An isoleucine on a helix of the NifU-like protein from 16SrIII sits at the centre of this binding site, with lysines and a glutamate on one side and two serines and a tyrosine on the other. The binder is a helical minibinder of 79 residues. All structures and binding outcomes here are computed predictions, with no experimental measurements behind them.

Target sequence: MCVMNELQKKLMIQHSSYPQNYGLVKDDSYLYIHYQNNSCGDAIDLQIKIVDGVIVDIKHDTQACAVCCASASLMSVHLKKKTIPETLNKVNHFLGMVKDKNYDETQIDPDLKVFNLLKQPSSRVLCISLPWEAIQKNIEQNHSSLK

Starting binder: SLEEDILLFLLMLAKAVERDPEMQARFERLMREHSTEEALFRAIAADPALRRFIESVKGREGRLMYRLMRRFLRALRAQ

Predicted structure:
């Protein structure tokens, strides 16, 4: 095994044991979505706070497998403090990577590439993708829907 | 592959101990003490408290964790 892969694996394991940004807050300024995968029972409650086009905070509560929970924690750390366009760009490239579609490798933080080890069976791609789809949908429904 | 199975097991155990401070501390100590995934797994399998905890995990997750642990233990004994 590569030394760099071991560090990335340990980081992912820590995100499963000590999920970052876990727990919803009672604050009406946060945009909320409940998002679930219809193919299995995995679900996430996701809150984002947007100020001047920047996602300044992300909170989540996952009712999901260990892989999905690690994905949610890593997503929240890597997308906080990003602008909306940066966030959507990073989400699109991450989803492209795990779904074996076109993506730009330079747009994927090295810590996230370890998810490539967990893409089999194909149902696990749904678990990895769930939090990233949730933030994409939250932005689309709650921020972009303003006329 | 065996590498994928070990990583999945460790992620599942990390999640399972989230709300049990004693087991979480045991898991974290073993993570620090063992530099390879195989050595870590052997240490987990040899820890009676963690083994009992793993056997107590309910549902689909517990069944998968137990199955993965048994498979790897068989592979180690075949060496």
């Amino acid at each position: 095994m590569c030394v760099m892969n071991e560090l990335q694996k340990k980081l992912m394991i820590q995100h499963s044991s000590y999920p970052q940004n876990y727990g919803l807050v009672k604050d009406d300024s946060y945009l909320y979505i409940h998002y679930q995968n219809n193919s299995c029972g995995d679900a996430i409650d996701l809150q984002i706070k947007i100020v001047d086009g920047v996602i300044v905070d992300i909170k989540h509560d996952t009712q999901a497998c260990a892989v999905c929970c690690a994905s949610a924690s890593l997503m929240s750390v890597h997308l906080k403090k990003k602008t909306i366009p940066e966030t959507l760009n990073k989400v699109n490239h991450f989803l492209g990577m795990v779904k074996d579609k076109n993506y730009d490798e330079t747009q994927i933080d090295p810590d996230l590439k370890v998810f490539n080890l967990l893409k089999q069976p194909s149902s696990r791609v749904l678990c990895i993708s769930l939090p990233w789809e949730a933030i994409q949908k939250n932005i689309e429904q709650n921020h972009s829907s303003l006329k | 592959s065996l590498e994928e199975d070990i990583l999945l097991f460790l992620l599942m155990l990390a999640k399972a101990v989230e709300r049990d401070p004693e087991m979480q501390a045991r898991f974290e100590r073993l993570m620090r003490e063992h530099s390879t995934e195989e050595a870590l797994f052997r240490a987990i399998a040899a820890d009676p408290a963690l083994r009992r905890f793993i056997e107590s995990v309910k549902g689909r997750e517990g069944r998968l964790m137990y199955r993965l642990m048994r498979r790897f233990l068989r592979a180690l004994r075949a060496q």

That isoleucine, target Ile13, is surrounded by Leu7, Leu10, Leu11 and Ala14 from binder helix 1 and by Phe27 and Met31 from helix 2. Every mutation is in the binder, and each mutant is built on and compared with the current lead, initially the starting design.

E37S, in helix 3, is predicted to improve binding greatly. Binder Glu37 forms a salt bridge with target Lys9 but also lies close to the negative charge of target Glu6. Serine gives up the bridge and hydrogen-bonds to Glu6 instead. Trading repulsion for hydrogen bonds probably explains the gain, although binder Glu3 now sits near Glu6. This mutant becomes the current lead.

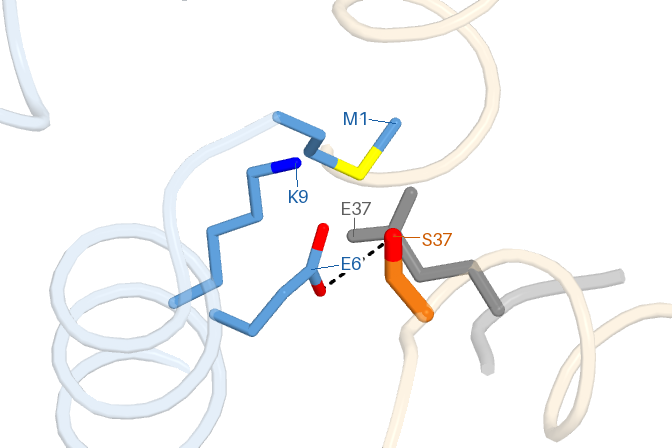
E37S beside target Met1, Glu6 and Lys9, with the old side chain in gray, the new one in orange and target residues in blue. Throughout, dashed lines are the polar contacts of just the one model drawn; the text follows the consensus of the predictions, so the two can differ.

K15V with Q24E is predicted to bind far more weakly. In the current lead, Lys15 of helix 1 rests against target Cys65, Ala66 and Cys69, while Gln24 of helix 2 lies on target Tyr18. The mutant cannot be placed reliably on the target, so its contacts are unknown and the loss cannot be assigned to either mutation.

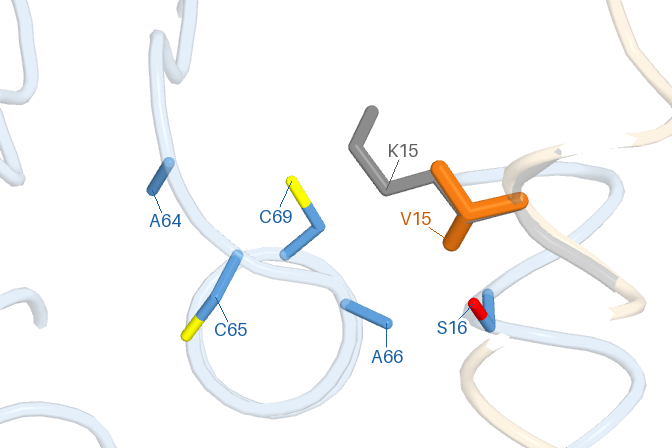
K15V laid onto the earlier design's pose, near target Ser16, Ala64, Cys65, Ala66 and Cys69.

For L11G with K15R, the predicted effect is strongly negative. Binder Leu11 normally fits against target Met12, Ile13 and Leu118, with a backbone hydrogen bond to Ser16. No dependable pose emerges for the mutant. Glycine removes a hydrophobic side chain and tends to destabilize helices, a plausible cause, but its effect cannot be separated from that of the arginine.

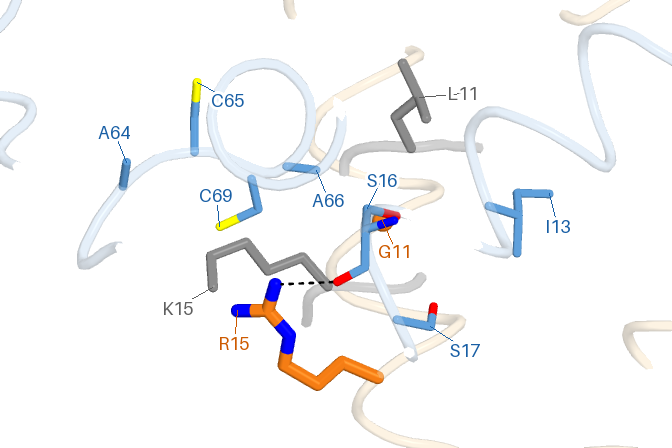
L11G and K15R with target Ile13, Ser16, Ser17 and the region around Ala66.

K15Y alone gives a much poorer predicted binder, again without a trustworthy pose. This time the loss traces to binder position 15. A slender, flexible lysine may fit beside target Cys65, Ala66 and Cys69 where a rigid ring cannot, or its charge may matter. Lys15 stays.

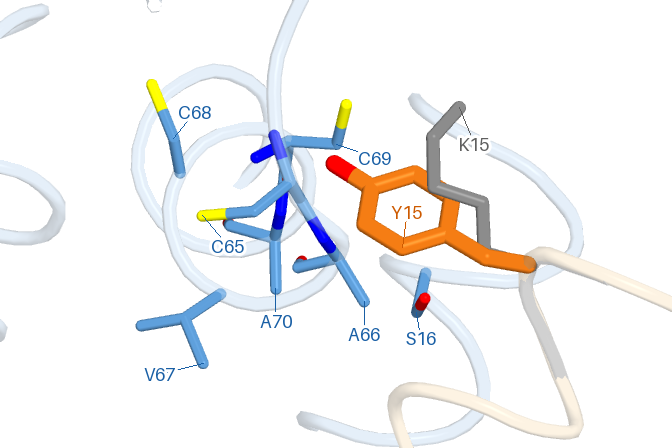
K15Y laid onto the earlier design's pose, with target Ser16 and Cys65 through Ala70.

With E18R, predicted binding is greatly improved. Glu18, on binder helix 1, only grazes target Ser16 and Ser17, whereas arginine lies against Ser17 and Pro19. Binder Lys15 also gains a backbone hydrogen bond to target Ser16, and binder Gln24 a hydrogen bond to target Ser17. The longer side chain seems to secure this edge of the site, outweighing a lost contact between binder Leu11 and target Leu118. E18R is carried forward.

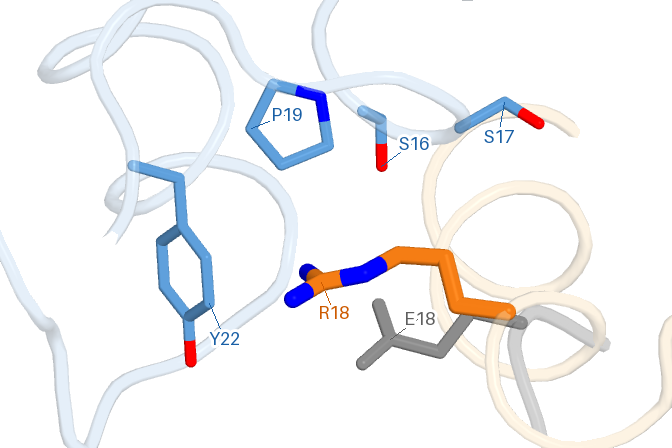
E18R with target Ser16, Ser17, Pro19 and Tyr22.

L8D, in helix 1, is predicted to impair binding. Binder Leu8 makes only glancing contact with target Val67 and Arg124, and aspartate forms a salt bridge to that arginine. Although some contacts appear elsewhere, binder Leu7 leaves target Leu117 and Leu118, and binder Leu11 loses its backbone hydrogen bond to target Ser16. The new charge pair apparently does not repay the disturbed packing.

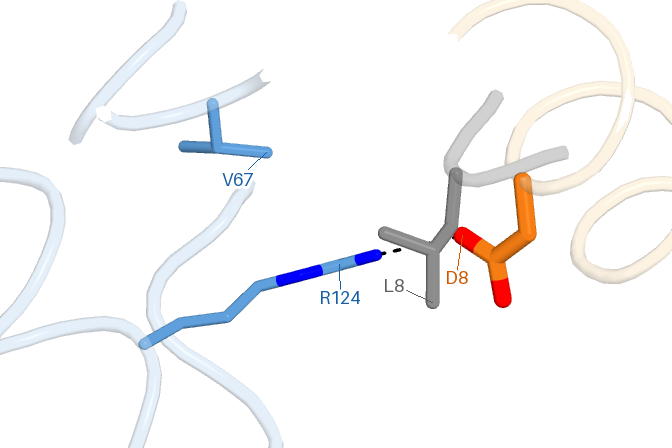
L8D with target Val67 and Arg124.

L7Q is predicted to bind much more weakly. Binder Leu7 occupies a largely nonpolar patch formed by target Lys9, Ile13, Leu117 and Leu118. Glutamine turns instead to the target's N-terminus, touching Met1 and Met4 and hydrogen-bonding to the backbone of Cys2 and Met4. Binder Leu11 and Lys15 also lose their backbone bonds to target Ser16, suggesting that a hydrophobic residue here seats the whole helix.

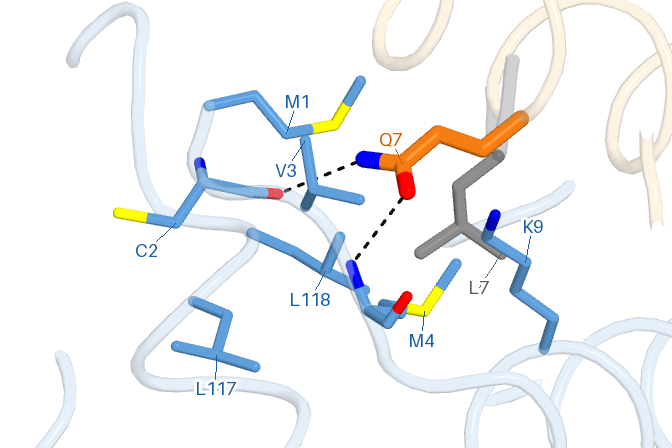
L7Q with target Met1 through Met4, Lys9, Leu117 and Leu118.

H34W leaves predicted binding about unchanged. His34, in the loop after binder helix 2, makes a backbone hydrogen bond with target Lys10. Tryptophan spreads across target Glu6, Lys9, Lys10 and Ile13, but hydrogen bonds from binder Met31 to target Lys10 and from binder Ser37 to target Glu6 disappear. The gains and losses may cancel, and the current lead keeps His34.

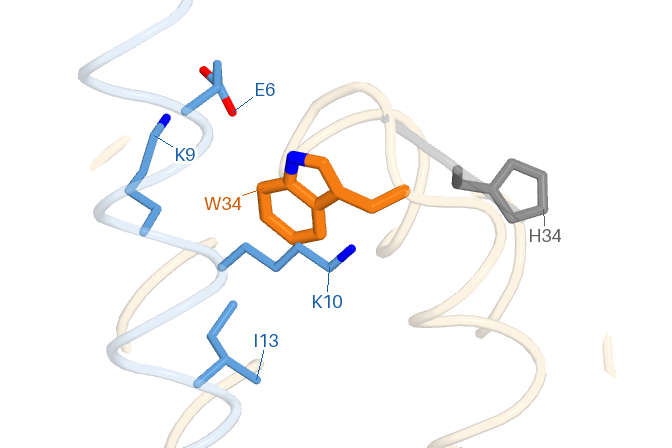
H34W with target Glu6, Lys9, Lys10 and Ile13.

L11F sharply reduces predicted binding. Like leucine, phenylalanine touches target Met12 and Ile13 and keeps the backbone bond to Ser16, and it also reaches Ala70 and Leu118. These contacts do not explain the loss. The ring may be too bulky or the wrong shape for this central position.

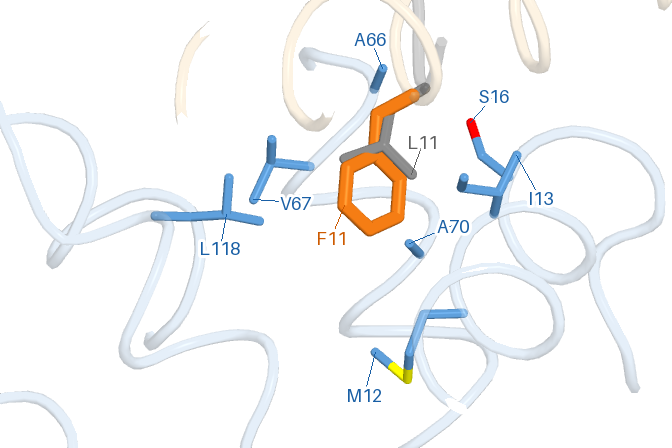
L11F among target Met12, Ile13, Ser16, Ala66, Val67, Ala70 and Leu118.

The predicted effect of R19Q with M69F is roughly neutral. Neither binder position, in helices 1 and 5 respectively, has a consistent target contact before or after mutation. Elsewhere, binder Glu61 gains a hydrogen bond to the backbone of target Ala66, while binder Lys15 loses touch with target Cys69. Neither mutation is kept.

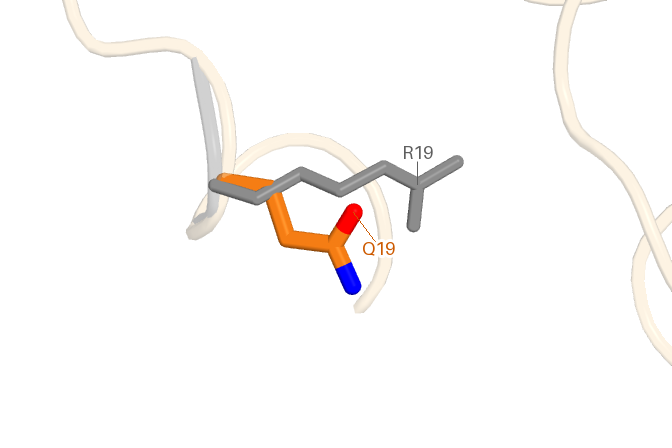
R19Q, with no target residue close enough to be drawn.

E28D with Y66R is predicted to bind more tightly. On binder helix 2, Glu28 hydrogen-bonds to target Ser17 and lies against Tyr18; the shorter aspartate keeps that packing and moves its hydrogen bond to Tyr18. Binder position 66, in helix 5, makes no lasting target contact as either residue. Among other shifts, binder Leu11 regains target Leu118 and binder Ala14 gains a backbone bond to target Ser17. Either mutation could contribute, directly or indirectly, and both enter the current lead.

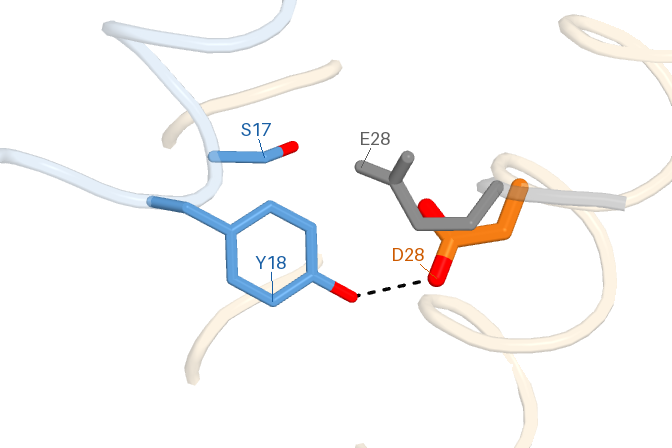
E28D with target Ser17 and Tyr18.

M12I with L30H makes little difference to predicted binding. Met12 of binder helix 1 leans on target Ala66, which isoleucine scarcely reaches, and position 30 in helix 2 has no persistent target contact either way. The methionine contact therefore looks dispensable, though the pair is not adopted.

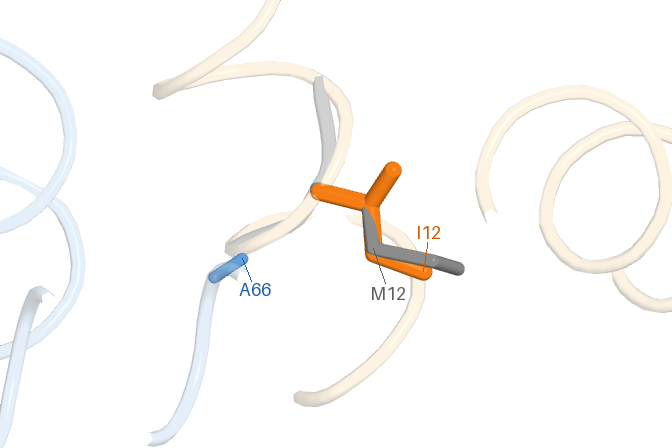
M12I beside target Ala66.

L8Q is a poorer predicted binder. In the current lead, Leu8 now rests on target Arg124, and glutamine replaces this packing with a hydrogen bond. Meanwhile binder Glu3 and Leu7 lose target Leu117, and binder Leu11 loses target Leu118. As with aspartate, a polar link to Arg124 comes with looser hydrophobic packing nearby, which is the likely cost.

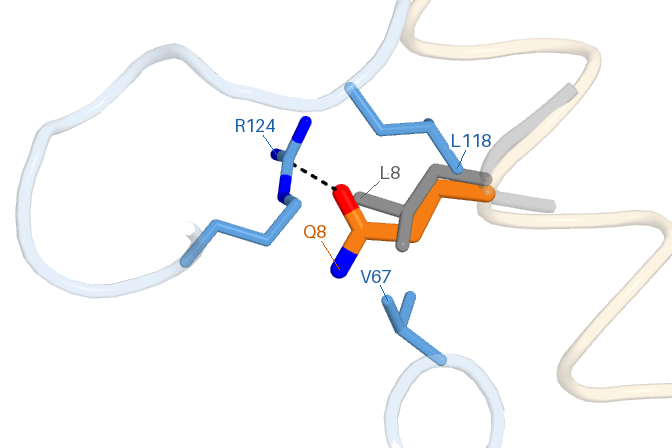
L8Q with target Val67, Leu118 and Arg124.

With T36S, predicted binding is essentially unchanged. Both threonine and serine at this binder loop position touch target Glu6, so the extra methyl group seems to add little. Thr36 remains.

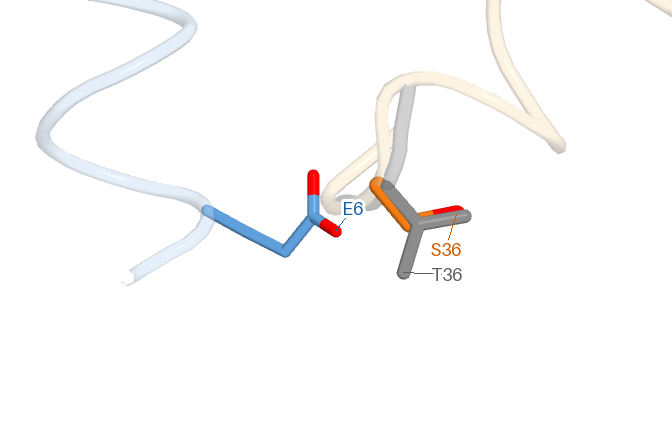
T36S beside target Glu6.

L7F with T36S is predicted to bind about as well as the current lead. Phenylalanine retains the leucine's contacts with target Lys9, Ile13, Leu117 and Leu118 and adds Met12 and Val114. Binder Ser36 only brushes target Glu6, and binder Glu3 loses target Leu117. In contrast to glutamine, a larger hydrophobic residue appears acceptable at position 7, but the extra contacts bring no clear benefit and the mutant is set aside.

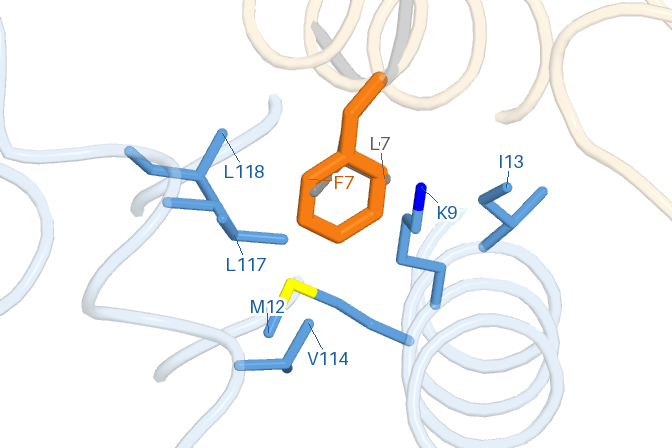
L7F among target Lys9, Met12, Ile13, Val114, Leu117 and Leu118.

F27M has no appreciable predicted effect. Binder Phe27 sits against target Ile13, while methionine makes only marginal contact. The other binder residues around Ile13 may cover it well enough to compensate. Phe27 is retained.

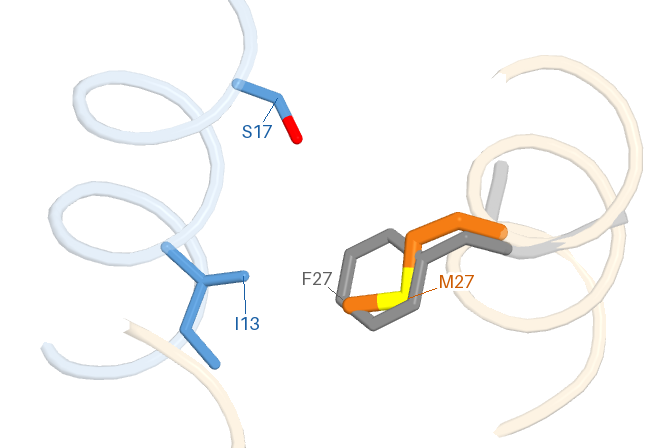
F27M with target Ile13 and Ser17.

E4K with L7F leaves predicted binding much the same. Binder position 4, early in helix 1, touches target Leu117 as either glutamate or lysine, suggesting that its charge matters little. Binder Phe7 again adds target Met12 and Val114, and binder Glu3 again loses target Leu117. The current lead stands.

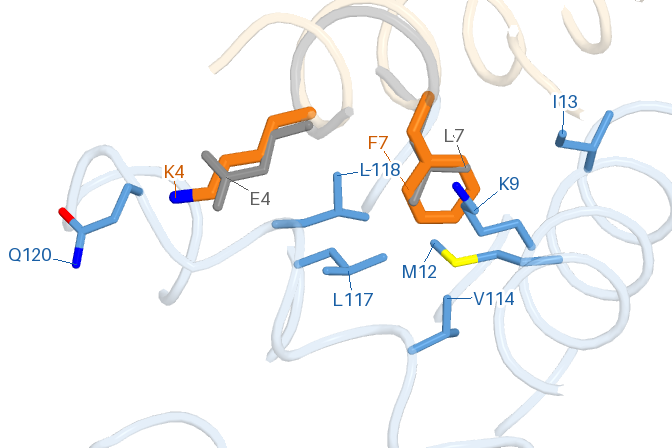
E4K and L7F with target Lys9, Met12, Ile13, Val114, Leu117, Leu118 and Gln120.

The best design overall carries E18R, E28D, E37S and Y66R. It is a far better predicted binder than the start, and its interface is modelled with confidence.

Final binder: SLEEDILLFLLMLAKAVRRDPEMQARFDRLMREHSTSEALFRAIAADPALRRFIESVKGREGRLMRRLMRRFLRALRAQ

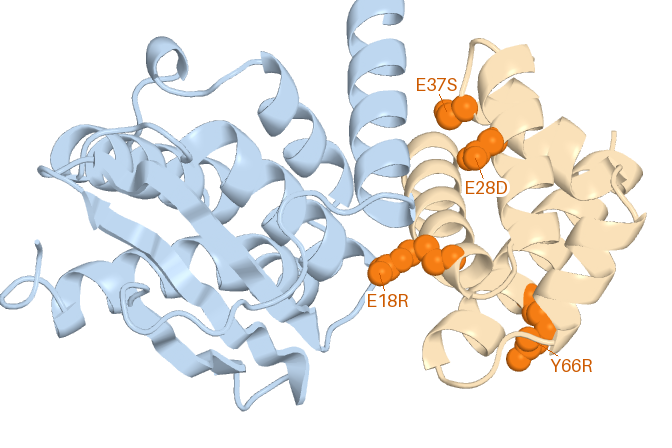
The whole final complex, with the target in pale blue, the binder in pale orange and side chains that differ from the start as orange spheres.

The predictions favor a binder that lays a hydrophobic helix face over target Met12, Ile13, Leu117 and Leu118. Binder position 7 needs a nonpolar side chain, with leucine and phenylalanine about equal, while position 11 does best as leucine. Leucine is also preferred at position 8, and lysine at position 15, which faces the target's Ala66 region.

Around this core, the predictions favor binder Arg18 against target Ser17 and Pro19, and a small, neutral hydrogen-bonding residue, binder Ser37, beside target Glu6. Binder Asp28, bonded to target Tyr18, is supported only in combination with Arg66. Binder positions 4, 12, 19, 27, 30, 34, 36 and 69 tolerate the substitutions tried. The choices to avoid in the binder, on these predictions, are glutamate at 18 or 37, an aromatic ring at 11 or 15, probably glycine at 11, and polar residues at 7 or 8, even when they offer a new hydrogen bond or salt bridge.